Client: The target is a class II cytochrome c from Ectothiorhodospiraceae: MIKAIRNGCLVVAMGGSLVFPAMAADPEAIVDYRQGVMSSLGGNAAASAAIIMDGVDFRDNLEQHARILAEFTRDIPALFPEGSDVGDNDAREAVWSDRQTFEERAAETRDAAEAFYAVVREDGTDREIMAAFRDLGQSCRACHDDFRD

The starting minibinder is: MTLTEKAKDLIEKEDYSKLGDWIKEKKEEGLRKELEEVALELAEYYQEKGDLEKADAVRIYWALANQ

Predicted complex (target, then binder):
Amino acid sequence: MIKAIRNGCLVVAMGGSLVFPAMAADPEAIVDYRQGVMSSLGGNAAASAAIIMDGVDFRDNLEQHARILAEFTRDIPALFPEGSDVGDNDAREAVWSDRQTFEERAAETRDAAEAFYAVVREDGTDREIMAAFRDLGQSCRACHDDFRD
Amino acid sequence: MTLTEKAKDLIEKEDYSKLGDWIKEKKEEGLRKELEEVALELAEYYQEKGDLEKADAVRIYWALANQ
């Protein structure tokens, strides 16, 4: 039967609809966002270094710092979409023009951050934790050396 | 005192908080390339002497400061 048609039979004349063009976020706002993400990653890395290297008495927080590092490195390329090479940003053109290499370096950082998080979560030795943290730091630097001014 | 001598002094004292602060200060003074050369030199120096912890500390703090 045709009950469904009568159920929608209230022909409501559309009042003025809120219509705005479907627009991507302002590219400079995307730059601001990714700079905020990078600042957060930097802060968590620095806090981790203080715990690991200087023995700062917040060892119980190290797993949380490592988890944040792993979570926010998981999809770094998504922070650098086409069209976001704008404004006052530090990213080199190579982020987009040599995209394959950029994605490989991002994946190395993701994998190093996940390895660091795994070692911390599994209560690795101090030496194992330091080695995994070194590897993470070197992957961040390698990407920055090639892709940031 | 050269950049290498100052960095080595901080590393020998294991004063890594001050090492980090000092690297940031020199980077803000525009000495990033010079600091990179220092980091490579000292990491190799400690590696060849078998002090893997100091070699790794150099690598860690250089990576952090050059973000």

Consultant: All structures and binding effects here are computed predictions, not laboratory measurements.

Client: Does A to L at binder position 57 weaken or strengthen the association?

Consultant: A57 has no assignable partners, since the starting binder cannot be placed reliably. The substitution is predicted to weaken binding. Placement stays uncertain, so contacts cannot explain why.

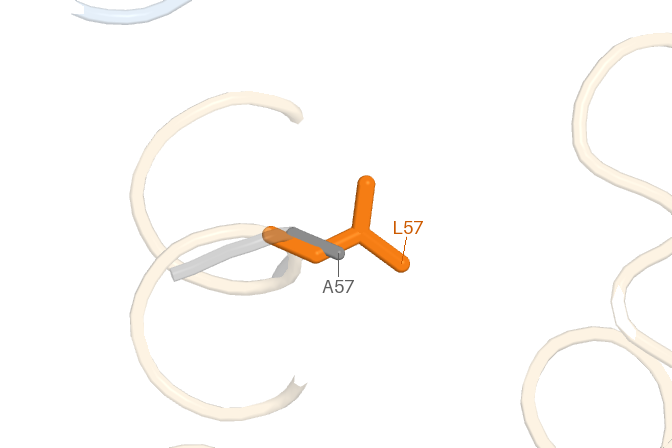
A to L at position 57, old side chain gray and new orange, with no target residue (blue elsewhere) near enough to draw. Dashes in these pictures mark polar contacts in a single prediction; the text counts only contacts that most of the models share.

Client: Is Y to K at position 61 harmful or helpful?

Consultant: Y61 likewise has no defined contacts. Helpful, the predictions say. The binder now settles into place, with K61 against target M53 and salt-bridged to target D54. Lysine probably suits both, offering a hydrocarbon stem and a positive tip. This becomes the running best.

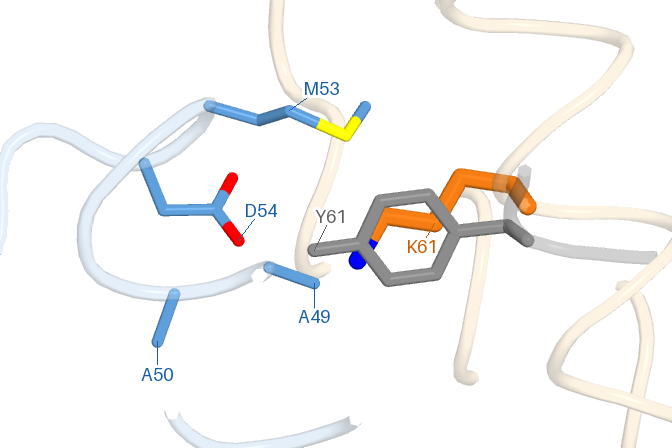
Y to K at position 61, beside target M53 and D54.

Client: Binder Y16, in helix 2, rests on target M53. What's the likely effect of Y to P there?

Consultant: Likely a large loss in binding, with no dependable docking. Proline removes the aromatic ring and may also disturb the helix.

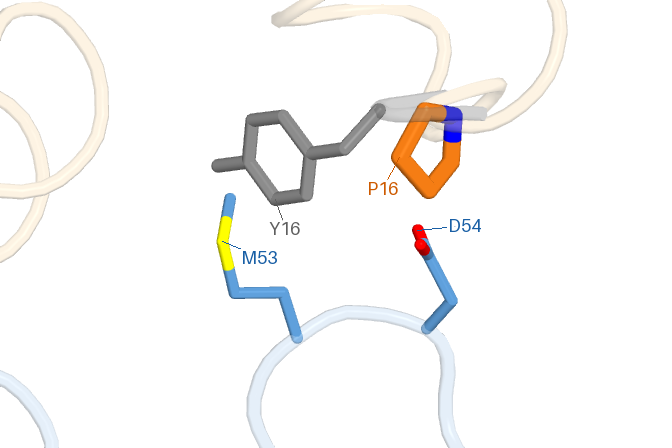
Y to P at position 16, with target M53 and D54.

Client: Binder L64, in helix 4, lies against target F133. Does L to R there weaken or strengthen binding?

Consultant: It is predicted to weaken it greatly, leaving the placement uncertain. A charged group is presumably costly against that aromatic ring.

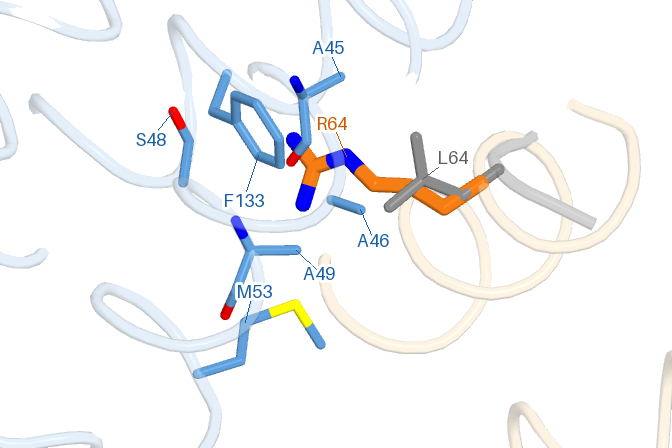
L to R at position 64, near target A45, A49 and F133.

Client: Binder D56 forms salt bridges with target R127 and R134 and touches M130. Is D to E at position 56 harmful or helpful?

Consultant: Very harmful, apparently: no reliable complex is predicted. The charge is unchanged, so the extra length probably spoils the fit between the arginines.

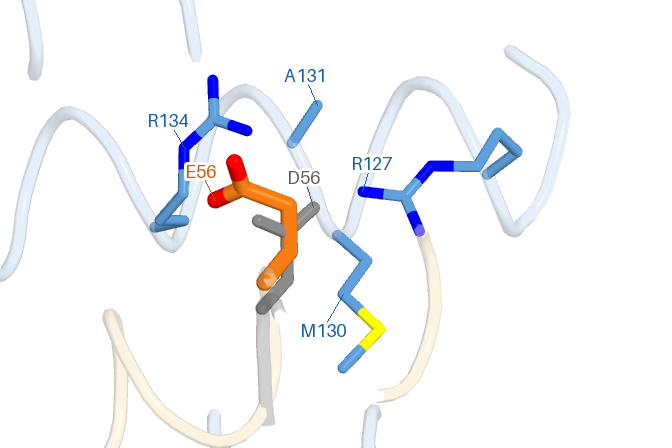
D to E at position 56, with target R127, M130 and R134.

Client: What's the likely effect of D to W at position 56 together with W to M at position 62?

Consultant: D56 pairs with those arginines, while binder W62 leans on target R141. A large loss is predicted, with no settled docking. Lost charge pairs, added bulk or the missing ring at 62 could each contribute.

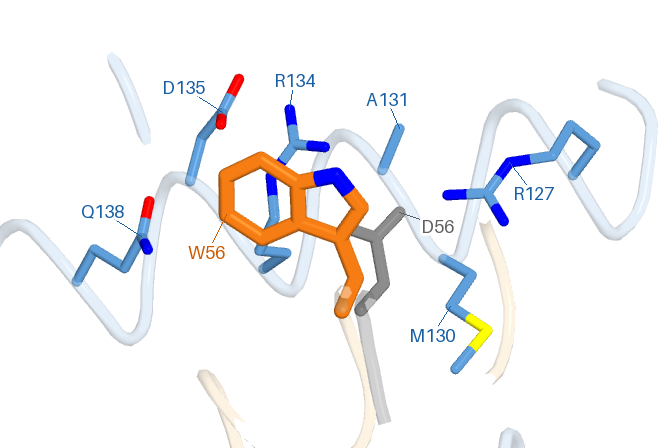
D to W at position 56, near target R127, M130 and R134.

Client: Binder A63 sits against target G137 and R141. Does A to S there weaken or strengthen the association?

Consultant: Neither, as modelled. Serine touches the same residues, and its hydroxyl seems to add nothing. The running best keeps alanine.

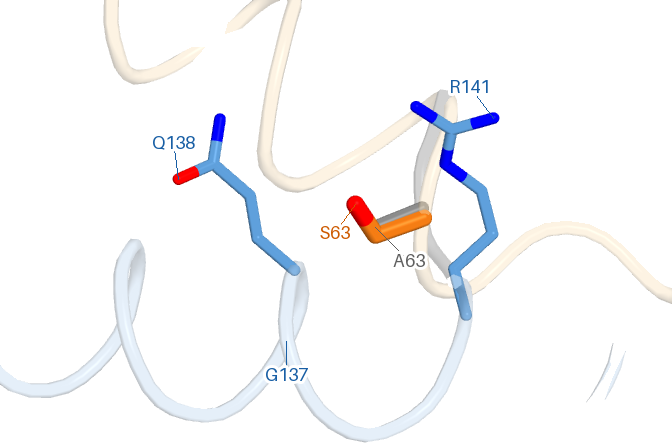
A to S at position 63, with target G137, Q138 and R141.

Client: Binder E36, in helix 3, has a salt bridge to target R141. Is E to R there harmful or helpful?

Consultant: Very harmful, by prediction, and the binder's position becomes unclear. Attraction to R141 presumably turns into repulsion.

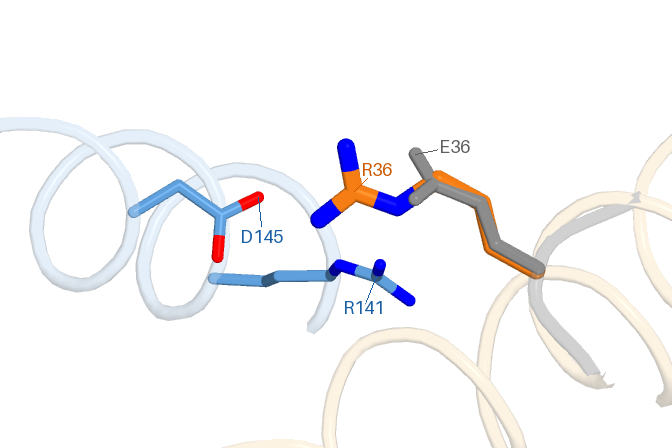
E to R at position 36, with target R141 and D145.

Client: Binder I60 nestles among target M53, M130, F133 and R134. What's the likely effect of I to K there?

Consultant: A large predicted loss, with no clear docking. This mostly hydrophobic hollow probably cannot compensate for burying a charge.

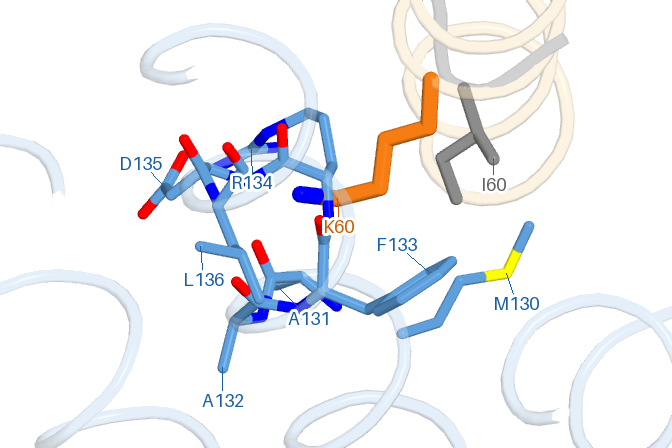
I to K at position 60, with target M130, F133 and R134.

Client: Does W to R at position 62, replacing the ring against target R141, weaken or strengthen binding?

Consultant: It is expected to weaken it sharply, and no trustworthy arrangement emerges. An aromatic ring can lie favorably against arginine, whereas another positive charge may repel it.

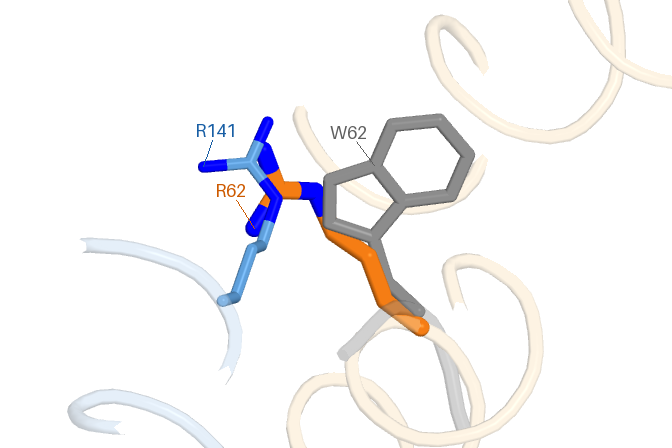
W to R at position 62, beside target R141.

Client: Binder A57 only grazes target M53 and M130. Is A to D there harmful or helpful?

Consultant: Very harmful, apparently, with the predicted docking no longer reliable. Aspartate would probably shed water beside the methionines without gaining a partner.

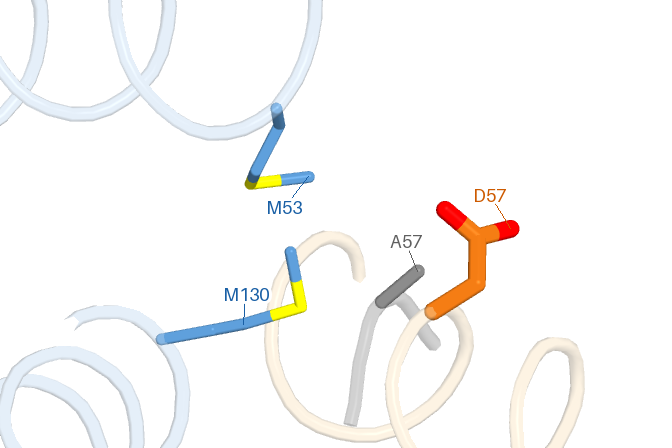
A to D at position 57, with target M53 and M130.

Client: What's the likely effect of Y to W at position 16 plus L to Y at position 52?

Consultant: Y16 rests on target M53, and L52 has a backbone hydrogen bond to target R127. A loss in binding is expected. W16 reaches target M53 and D54, but Y52 merely brushes R127, and binder W62 leaves target R141. Those losses may outweigh the gain, though neither substitution can be blamed alone.

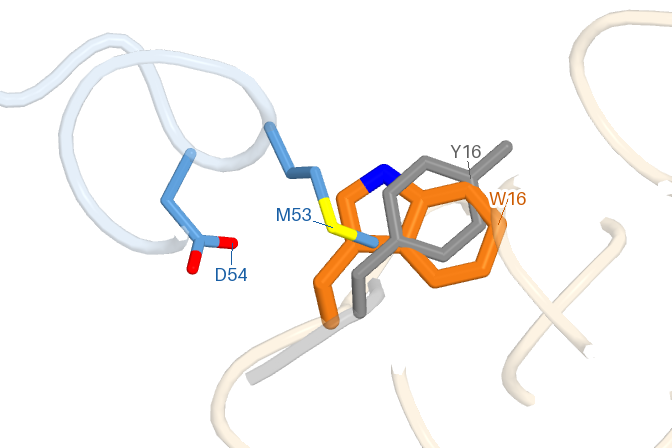
Y to W at position 16, with target M53 and D54.

Client: Binder K61 touches target M53 and pairs with D54. Does K to E there weaken or strengthen the association?

Consultant: It weakens it greatly in the prediction, leaving no secure placement. Glutamate probably repels D54, which supports the importance of that salt bridge.

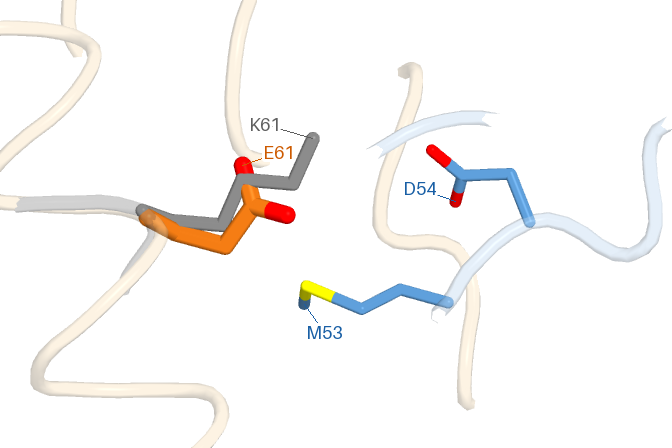
K to E at position 61, with target M53 and D54.

Client: Is K to E at position 18 with A to D at position 63 harmful or helpful?

Consultant: K18 has no lasting target contact, and A63 meets target G137 and R141. Helpful, the predictions suggest, and both join the running best. D63 keeps those contacts, adding a salt bridge to R141 and a hydrogen bond to the target's Q138 backbone, while E18 stays unengaged. Binder S17 now meets target D54, binder L64 shifts from target F133 to A45, and binder E36 loses its R141 bridge. D63 is the plausible contributor, but the two effects cannot be separated.

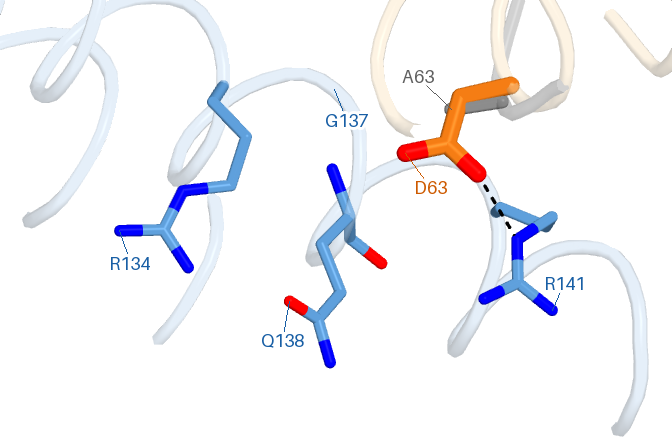
A to D at position 63, with target G137, Q138 and R141.

Client: What's the likely effect of K to R at position 61, where lysine engages target M53 and D54?

Consultant: Likely a loss in modelled binding. Arginine keeps both contacts, but binder S17 leaves D54, and binder E36 moves away from the like-charged target D145. The bulkier tip may shift the fit, though these mixed changes give no clear explanation. Lysine stays.

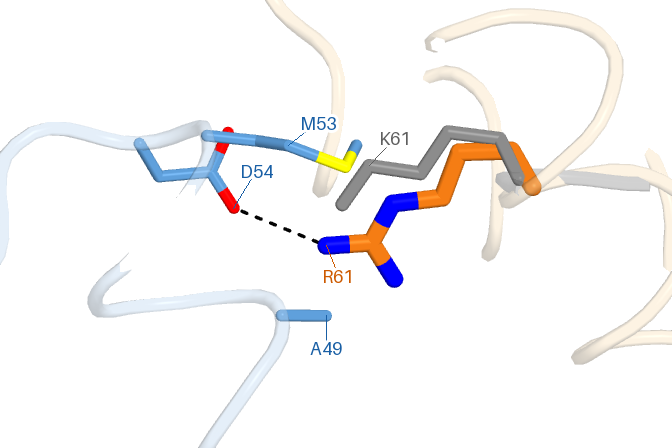
K to R at position 61, with target A49, M53 and D54.

Client: Q67, at the binder's tail, skims target G42, A45, H144 and R148. Does Q to L there weaken or strengthen binding?

Consultant: It is predicted to strengthen it, and is kept. L67 lies against target C140 and H144, with a backbone hydrogen bond to R148. Binder L64 returns from target A45 to F133, binder N66 meets target R141, and binder E36 no longer sits near target D145. A nonpolar side chain probably seats the tail better.

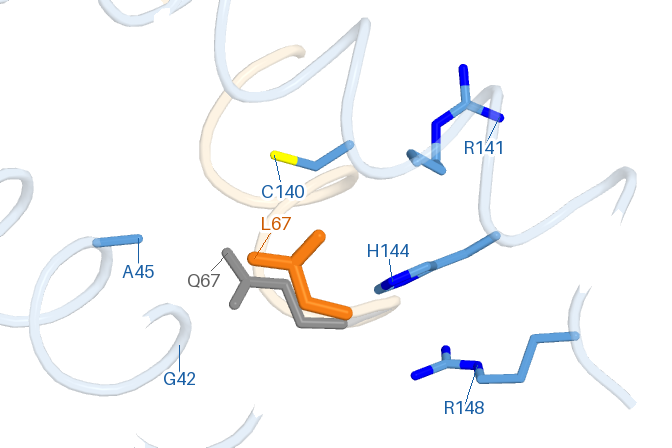
Q to L at position 67, with target C140, H144 and R148.

Client: Which design is best overall?

Consultant: The one combining K to E at position 18, Y to K at 61, A to D at 63 and Q to L at 67. It has a confidently modelled interface and is predicted to bind far better than the start: MTLTEKAKDLIEKEDYSELGDWIKEKKEEGLRKELEEVALELAEYYQEKGDLEKADAVRIKWDLANL

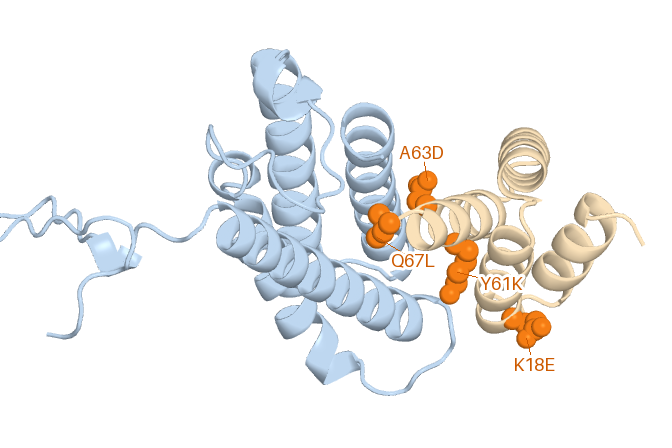
The final complex, target pale blue and binder pale orange, with side chains that differ from the start as orange spheres.

Client: What does this target want from a binder?

Consultant: The predictions favor a helix with a hydrophobic center and matched charges around it. Binder I60 and L64 cover the target patch of M53, M130 and F133, helped by binder Y16, while a nonpolar residue at binder position 67 reaches target C140 and H144. Around these, they favor lysine at 61 for target D54, aspartate at 56 for target R127 and R134, and tryptophan at 62 and probably aspartate at 63 for target R141.

They disfavor the charges tried at binder positions 57, 60 and 64, proline at 16, and like charges facing target D54 or R141. Shape appears to matter too: glutamate at 56 and arginine at 61 preserve the charge yet reduce predicted binding.